The binder covers a patch of dTDP-4-dehydrorhamnose 3,5-epimerase from Kordiimonas where several strands, a short helical stretch and neighboring loops meet the N-terminal segment. Nonpolar side chains share this surface with acidic and basic ones.

The target sequence is: MLKKLPAGCKLVPLKPIDDSRGTLTEVYRQQWVEETARVQWNLVRSNAGTLRGVHLHAKRTDFLIVVEGEMWLGLYDMRRSSVTFGQSHLLCITPEMNVAAYIPTGVAHGFYFTKPSMTLYGLSDYWTLDDDFGCDPDDPALNIEWPGDARILSERDTTAGSLAEMQAFYDKWQETQ

The binder, a 65-residue miniprotein, starts as: MTEEEKKRAEEIVADAIEQYKKWGLDLSPSAKKRIGTQVVMKEMKMSAAALAEVEAAVDEYLNRQ

Predicted structure:
Amino acid sequence: MLKKLPAGCKLVPLKPIDDSRGTLTEVYRQQWVEETARVQWNLVRSNAGTLRGVHLHAKRTDFLIVVEGEMWLGLYDMRRSSVTFGQSHLLCITPEMNVAAYIPTGVAHGFYFTKPSMTLYGLSDYWTLDDDFGCDPDDPALNIEWPGDARILSERDTTAGSLAEMQAFYDKWQETQ
Amino acid sequence: MTEEEKKRAEEIVADAIEQYKKWGLDLSPSAKKRIGTQVVMKEMKMSAAALAEVEAAVDEYLNRQ
């Protein structure tokens, strides 16, 4: 049986337009996903074997475009009230798919790059350290089998705790809202 | 690739295409080849050296569809 994406996650089709000069593709319009504007855009280059995550945001949504390369997107739903709570997903996104990914708050995510890649991340709120929870990307409880053994991680991702610890922090965050 | 491996690869490609369709994405022919190759490599645990062979098998299957 095929799995649904975590509730509220979307794959947004992009429509490239060709002419004699090349291709123009609109990669974002605010009304495609929600009323909330993107206030910060990051351009990220990643070496092959890079793993960024697994990260969770309680207060912001992410809009992701793969401009070059190949991204394996891992997702885990941390929201206890969600119909997809505790489910994990792994899907491949490449530029020729002409798709952007929308990730709502409370869905943990990680990015594994099998080749040199360039991505755009649009954030619905400014990046802050206090809204950037993380867990070990290889925690067995995530149930995400990344497509390769290489692990180029940030220092922060290298020292991240368990999924259970991240879940406890997220639960505590929600209690204080 | 053996005939058994090719048949398994074909099943994996067909399943992947259907999964993306259920997610709301009708893959183009080039995306089917790229995604199909990537999913086969992962699920069958193929080494990087097999990439070209897997890509050819996936392409051959897709051209029959």
């Amino acid at each position: 049986m095929l799995k649904k994406l975590p509730a509220g996650c979307k794959l947004v089709p992009l429509k490239p337009i060709d002419d004699s000069r090349g291709t123009l593709t609109e990669v974002y319009r605010q009304q495609w996903v929600e009323e909330t504007a993107r206030v910060q855009w990051n351009l990220v280059r990643s070496n092959a074997g890079t793993l960024r995550g697994v990260h969770l945001h309680a207060k912001r949504t992410d809009f992701l475009i793969v401009v070059e390369g190949e991204m394996w997107l891992g997702l885990y739903d941390m929201r206890r009230s969600s119909v997809t709570f505790g489910q994990s997903h792994l899907l491949c996104i490449t530029p020729e798919m002409n798709v952007a990914a929308y990730i709502p708050t409370g869905v943990a995510h990680g990015f594994y790059f099998t080749k040199p890649s360039m991505t755009l991340y649009g954030l619905s709120d400014y990046w802050t350290l206090d809204d950037d929870f993380g867990c070990d990307p290889d925690d067995p409880a995530l149930n995400i089998e990344w497509p390769g053994d290489a692990r180029i991680l940030s220092e922060r991702d290298t020292t991240a705790g368990s999924l259970a610890e991240m879940q406890a922090f997220y639960d505590k965050w929600q209690e204080t809202q | 690739m053996t005939e058994e491996e090719k048949k398994r690869a074909e099943e994996i490609v067909a399943d992947a295409i259907e999964q993306y369709k259920k997610w709301g994405l009708d893959l183009s022919p080039s995306a089917k080849k790229r995604i199909g190759t990537q999913v086969v490599m992962k699920e069958m645990k193929m080494s990087a050296a097999a990439l070209a062979e897997v890509e050819a098998a996936v392409d051959e299957y897709l051209n029959r569809q």

All structures and effects on binding are computed rather than measured, and may be mistaken. Each round alters the parent sequence, meaning the best binder so far.

Round 1 puts glutamate in place of Lys22, in the binder's first helix. The lysine's contacts are unknown because the starting design cannot be placed reliably on the target. Predicted affinity is much higher, and the change is kept. Glu22 rests against target Leu2 and forms a salt bridge with Lys4, suggesting that an acid suits this lysine-bearing segment better than another positive charge.

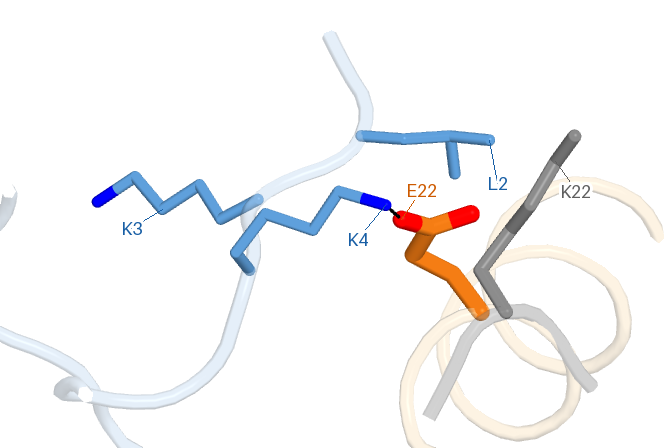
Glutamate in place of Lys22 near target Leu2, Lys3 and Lys4, with the old side chain gray, the new one orange and target residues blue. The close-ups each come from a single predicted structure, whose polar contacts are dashed; the text follows the consensus of the predictions, so the two can differ.

Round 2 tries phenylalanine in place of Gln19, a first-helix residue that touches target Leu2 and hydrogen-bonds to the Lys3 backbone. The variant scores far below the parent sequence. No dependable binding mode emerges, perhaps because a rigid ring fits poorly where a slender polar chain lay.

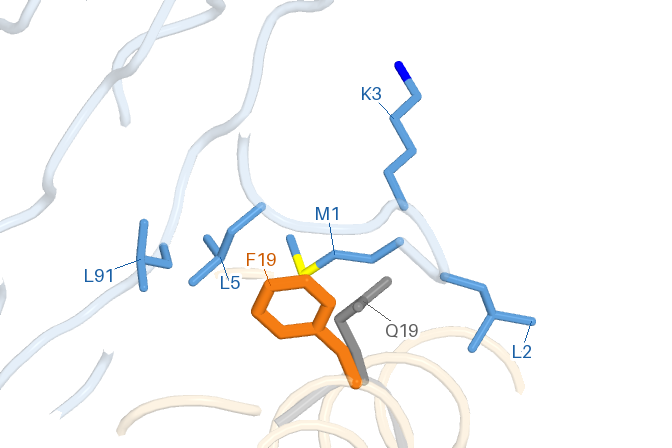
Phenylalanine in place of Gln19, with target Met1, Leu2, Lys3, Leu5 and Leu91.

In round 3, aspartate stands in place of Glu18, which only grazes target Leu2 from the same helix. Predicted affinity is essentially unchanged, and the parent sequence stays. The shorter acid also just brushes Leu2, so its length probably matters little.

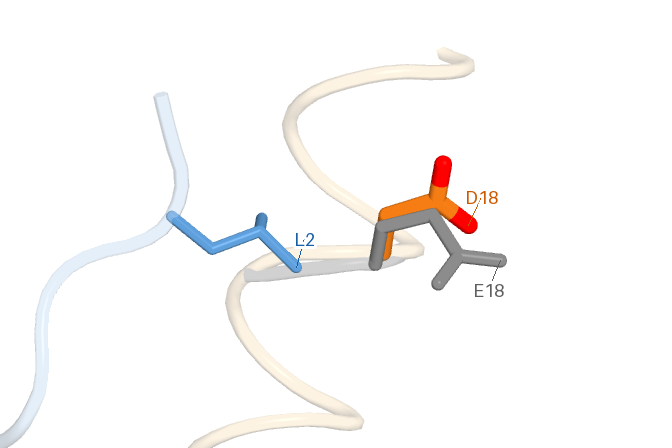
Aspartate in place of Glu18, beside target Leu2.

Round 4 brings lysine in place of Trp23. This first-helix tryptophan lies against target Lys4, Leu5, Leu11 and Leu91 and hydrogen-bonds to the Lys3 backbone. The design is predicted to bind much more weakly, and its position becomes uncertain. A thin, charged chain is presumably a poor substitute for a broad ring among leucines.

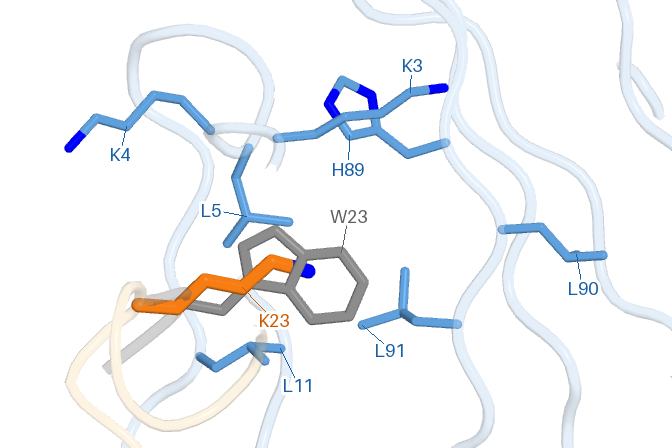
Lysine in place of Trp23, overlaid on the parent pose, with target Lys3, Lys4, Leu5, Leu11 and Leu91.

Round 5 moves to the second helix, with leucine in place of Ile35, which contacts target Cys92 and Met97. It comes out ahead in the prediction and is carried forward. Leu35 retains only Met97, while binder Glu18 now settles against target Leu2. Different branching may seat the helices better, though the contacts offer no clear explanation.

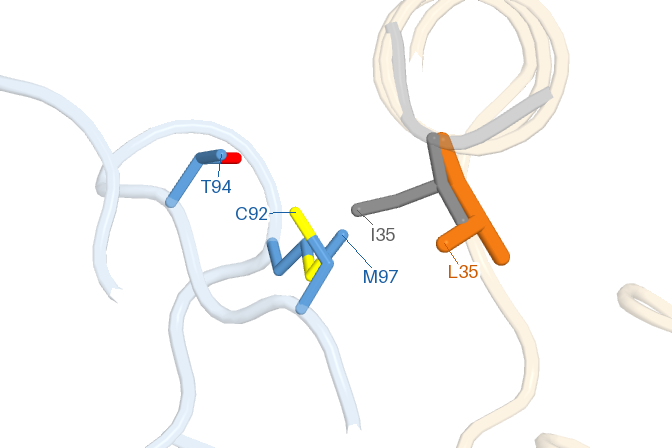
Leucine in place of Ile35, with target Cys92, Thr94 and Met97.

Round 6 tests isoleucine in place of Gln19, which now lies along target Leu2 and Lys3 and still bonds to the latter's backbone. Predicted affinity is far lower. Ile19 touches only target Met1, and binder Glu18 and Glu22 both lose Leu2. The branched, nonpolar side chain seems to unsettle the fit along the target's N-terminus.

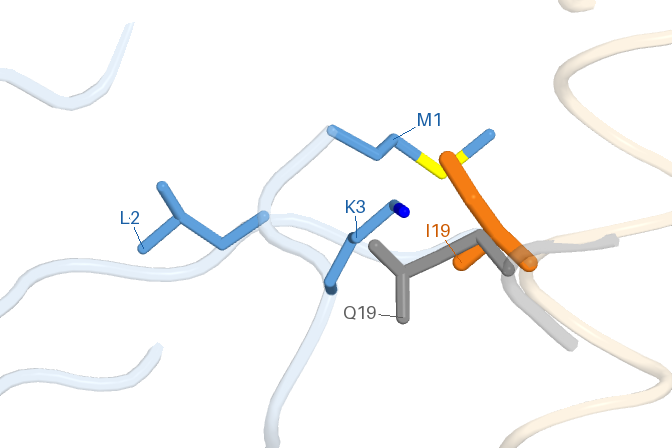
Isoleucine in place of Gln19, with target Met1, Leu2 and Lys3.

Round 7 sets leucine in place of Gln38, a second-helix residue touching target Glu70. The variant scores above the parent sequence and succeeds it. Leu38 keeps Glu70 and adds target Cys92. That nonpolar contact may outweigh two losses: binder Tyr20 leaves target Met97, and binder Arg34 gives up a hydrogen bond to the backbone of target Gly69.

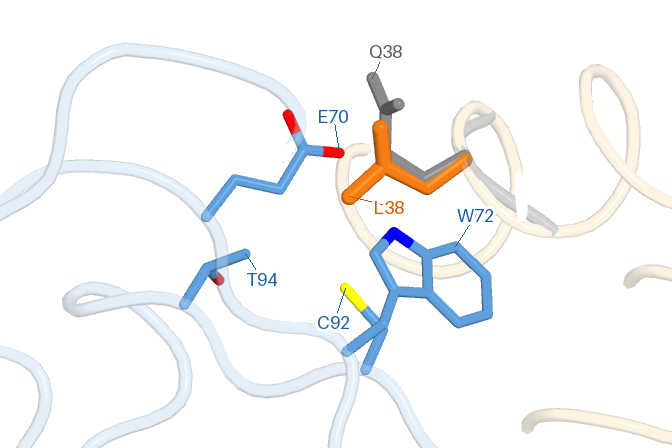
Leucine in place of Gln38, with target Glu70, Trp72, Cys92 and Thr94.

In round 8 the change is glutamate in place of Lys42. From the second helix, the lysine meets target Trp72, Leu90 and Pro147 and hydrogen-bonds to the Glu145 backbone. This design falls far behind in the prediction. Of those contacts Glu42 keeps only Pro147, and binder Leu38 loses target Cys92. The new acid sits near the negative charge of Glu145, making repulsion a likely contributor.

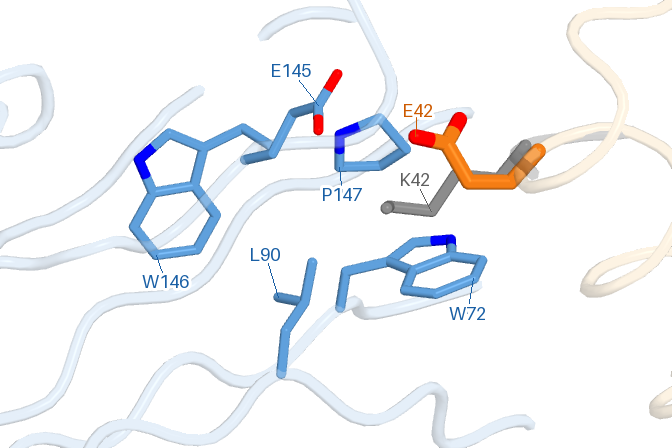
Glutamate in place of Lys42, with target Trp72, Leu90, Glu145 and Pro147.

Round 9 has tyrosine in place of Gln19, the neighbor of target Leu2 and Lys3. Binding is predicted to be much weaker. Yet Tyr19 preserves both contacts and the backbone hydrogen bond, and adds a hydrogen bond to target His89, so the contacts do not account for the result.

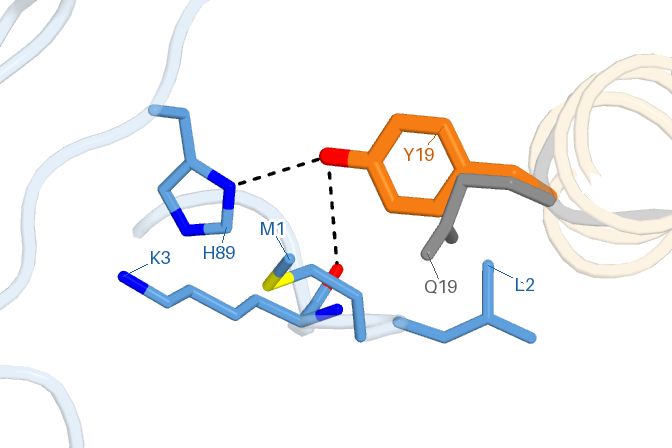
Tyrosine in place of Gln19, with target Met1, Leu2, Lys3 and His89.

Round 10 puts tyrosine in place of Leu27, which touches target Met97 from the loop between the helices. It scores far below the parent sequence. Tyr27 still meets Met97, while binder Tyr20 gains target Leu91 and binder Trp23 gains target Lys4. Nothing here explains the drop, although the loop may accommodate a ring poorly.

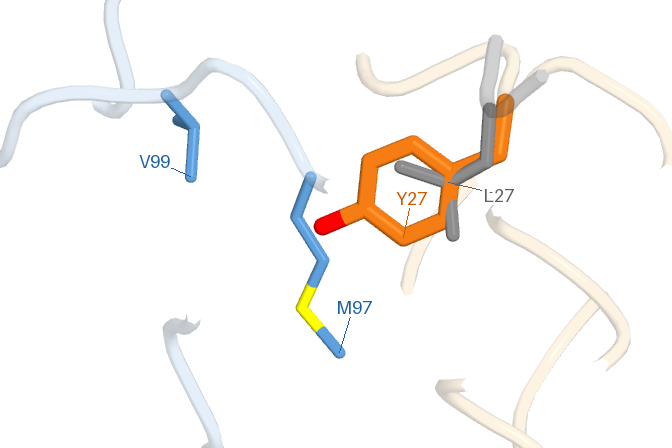
Tyrosine in place of Leu27, with target Met97 and Val99.

Round 11 combines two second-helix changes: valine in place of Ser30, which has no lasting target contact, and tyrosine in place of Lys42, which engages target Trp72, Leu90, Pro147 and the Glu145 backbone. The design is predicted to bind more tightly, and both changes are kept. Val30 reaches target Glu96, and Tyr42 reproduces the lysine's contacts, hydrogen bond included. Either the added contact or a ring against nonpolar neighbors could help, but their shares cannot be separated.

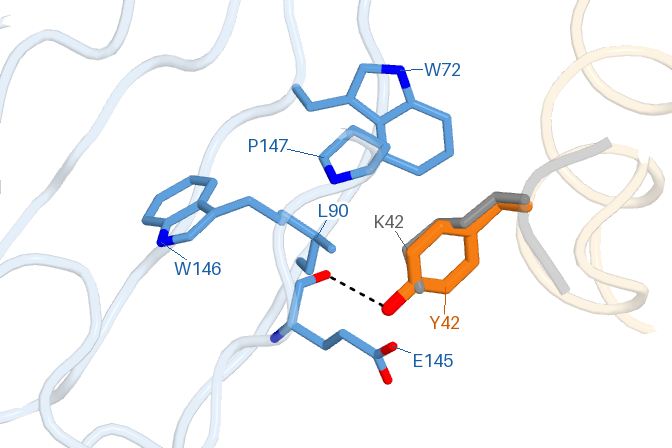
Tyrosine in place of Lys42, with target Trp72, Leu90, Glu145 and Pro147.

Round 12 pairs asparagine in place of Gly24, a loop residue skimming target Pro13, with tyrosine in place of Leu35, which rests on target Met97. Predicted affinity is much lower. Asn24 finds no stable partner, while Tyr35 keeps Met97. Binder Glu18 and Glu22 lose target Leu2, and binder Trp23 loses its backbone hydrogen bond. A less flexible loop or a bulkier helix face might displace the first helix.

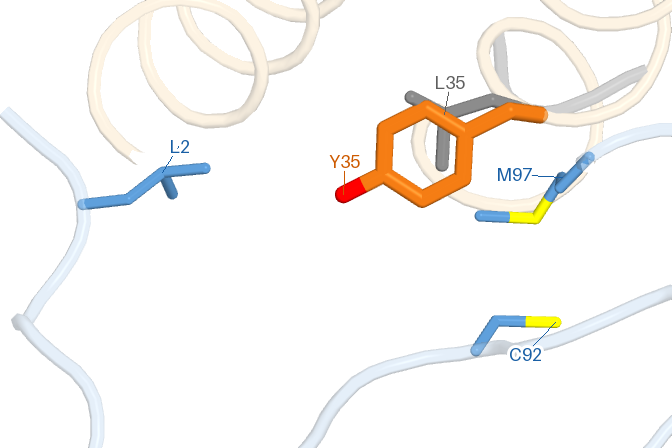
Tyrosine in place of Leu35, with target Leu2, Cys92 and Met97.

Round 13 introduces arginine in place of both Leu35 and Leu38, which between them cover target Met97, Glu70 and Cys92. The pair comes out far behind in the prediction, with no reliable placement. Two long, charged chains probably suit the nonpolar methionine and cysteine badly, though neither change can be blamed alone.

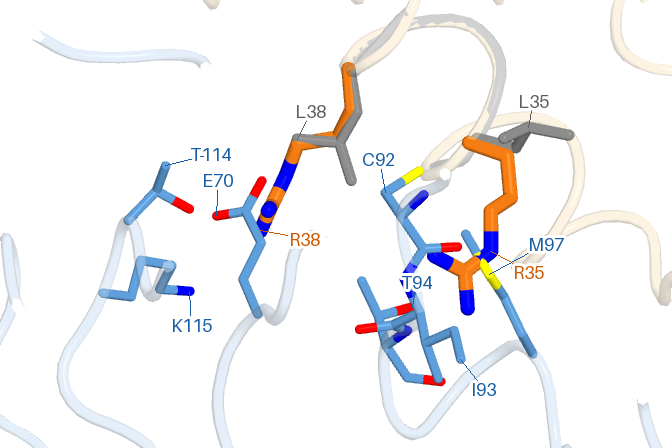
Arginine in place of Leu35 and Leu38, overlaid on the parent pose, with target Glu70, Cys92, Met97 and Lys115.

Round 14 applies tyrosine in place of Gln19 to the current parent sequence, where the glutamine still touches target Leu2 and Lys3 and makes its backbone bond. The variant scores far below that parent. Tyr19 now merely leans on Lys3. Binder Glu18 and Leu35 lose their contacts, while binder Tyr20, Trp23 and Ala31 gain target Met97, Lys4 and Glu96, respectively. The ring appears to shift the whole interface.

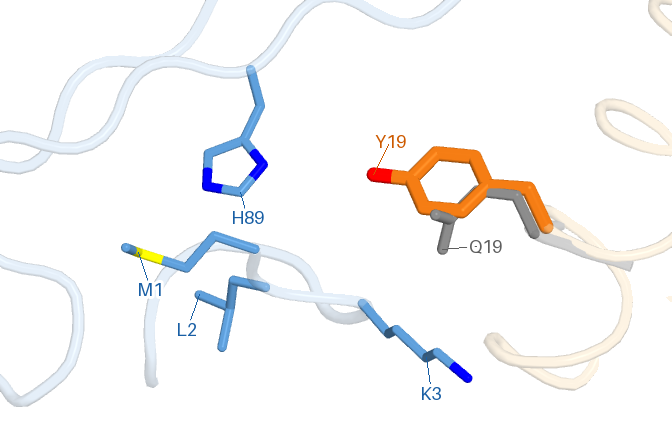
Tyrosine in place of Gln19, alongside target Met1, Leu2, Lys3 and His89.

Round 15 tries glutamine in place of Leu25, a loop residue nestled against target Leu11, Pro13 and Val99. The design is expected to bind far more weakly. Gln25 keeps these neighbors and adds a hydrogen bond to the Leu11 backbone, which may not repay the cost of stripping water from an amide in such oily surroundings.

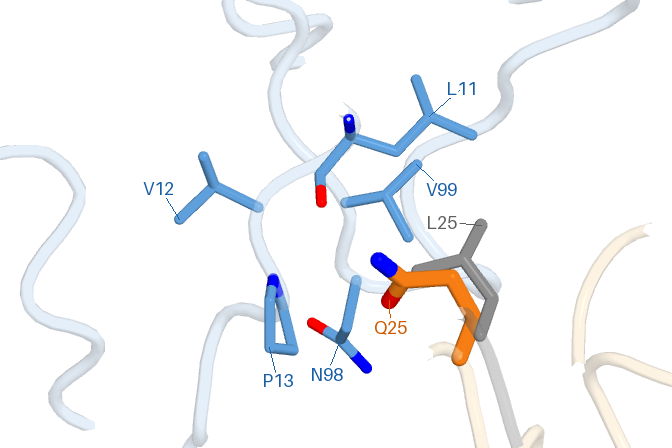
Glutamine in place of Leu25, with target Leu11, Pro13 and Val99.

Round 16 alters both helices, with tyrosine in place of Glu18, which touches target Leu2, and isoleucine in place of Ala31, which touches target Met97. Predicted affinity is far lower, and the complex is too uncertain to assign contacts. Crowding by either larger side chain is plausible.

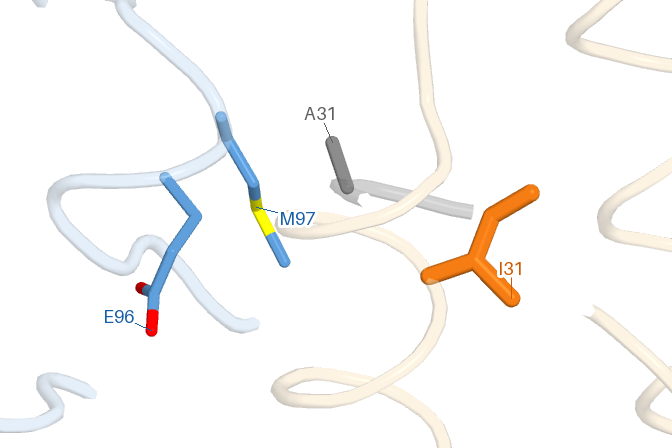
Isoleucine in place of Ala31, overlaid on the parent pose, with target Glu96 and Met97.

Round 17 puts threonine in place of Tyr42, which spans target Trp72, Leu90 and Pro147 and bonds to the Glu145 backbone. It ends up far behind in the prediction. Thr42 retains Trp72 and Pro147 but loses Leu90 and the hydrogen bond, probably for lack of reach.

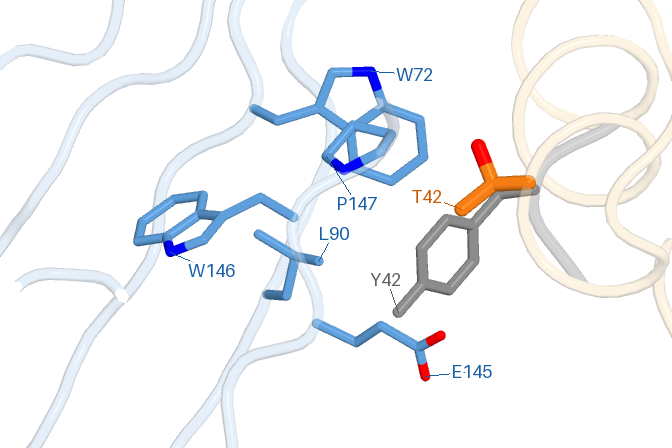
Threonine in place of Tyr42, with target Trp72, Leu90, Glu145 and Pro147.

The best design of the series comes from round 11. It carries Glu22, Val30, Leu35, Leu38 and Tyr42, has a confidently modelled interface, and is predicted to bind far more tightly than the start.

Its sequence is: MTEEEKKRAEEIVADAIEQYKEWGLDLSPVAKKRLGTLVVMYEMKMSAAALAEVEAAVDEYLNRQ

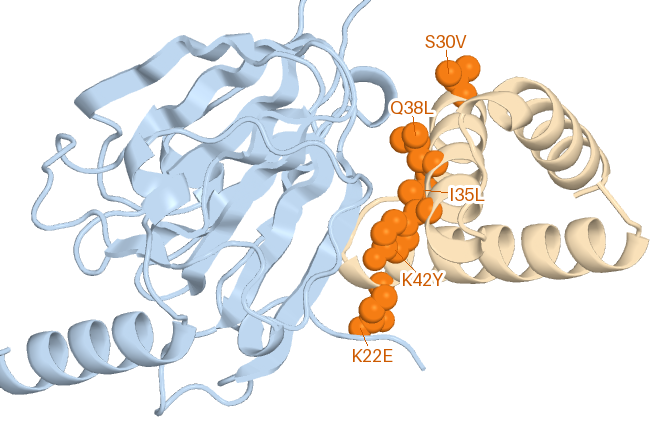
The whole final complex, with the target pale blue, the binder pale orange and side chains that differ from the start as orange spheres.

Along the target's N-terminus, the predictions favor a binder with glutamine at 19 and tryptophan at 23, both hydrogen-bonded to the Lys3 backbone, with the tryptophan covering a leucine cluster. They prefer glutamate to lysine at 22, although its salt bridge is absent from the final model, and accept either acid at 18. Leucines at 25, 27, 35 and 38 suit the nonpolar surface that includes target Leu11, Val99, Met97 and Cys92. Position 42 does best with a long side chain that reaches target Leu90 and donates a hydrogen bond to the Glu145 backbone: lysine, or tyrosine, which scores higher together with valine at 30. Binder Arg34 and Lys45 add salt bridges to target Glu70 and Glu145, and binder Tyr20 bonds to the backbone of target Cys92, though their importance is untested.

The predictions disfavor rings or isoleucine at 19, lysine at 23, a polar amide at 25, tyrosine at 27, and an acidic or short residue at 42. On the weaker evidence of paired changes, they also favor keeping position 31 small and sparing 35 and 38 extra bulk or charge.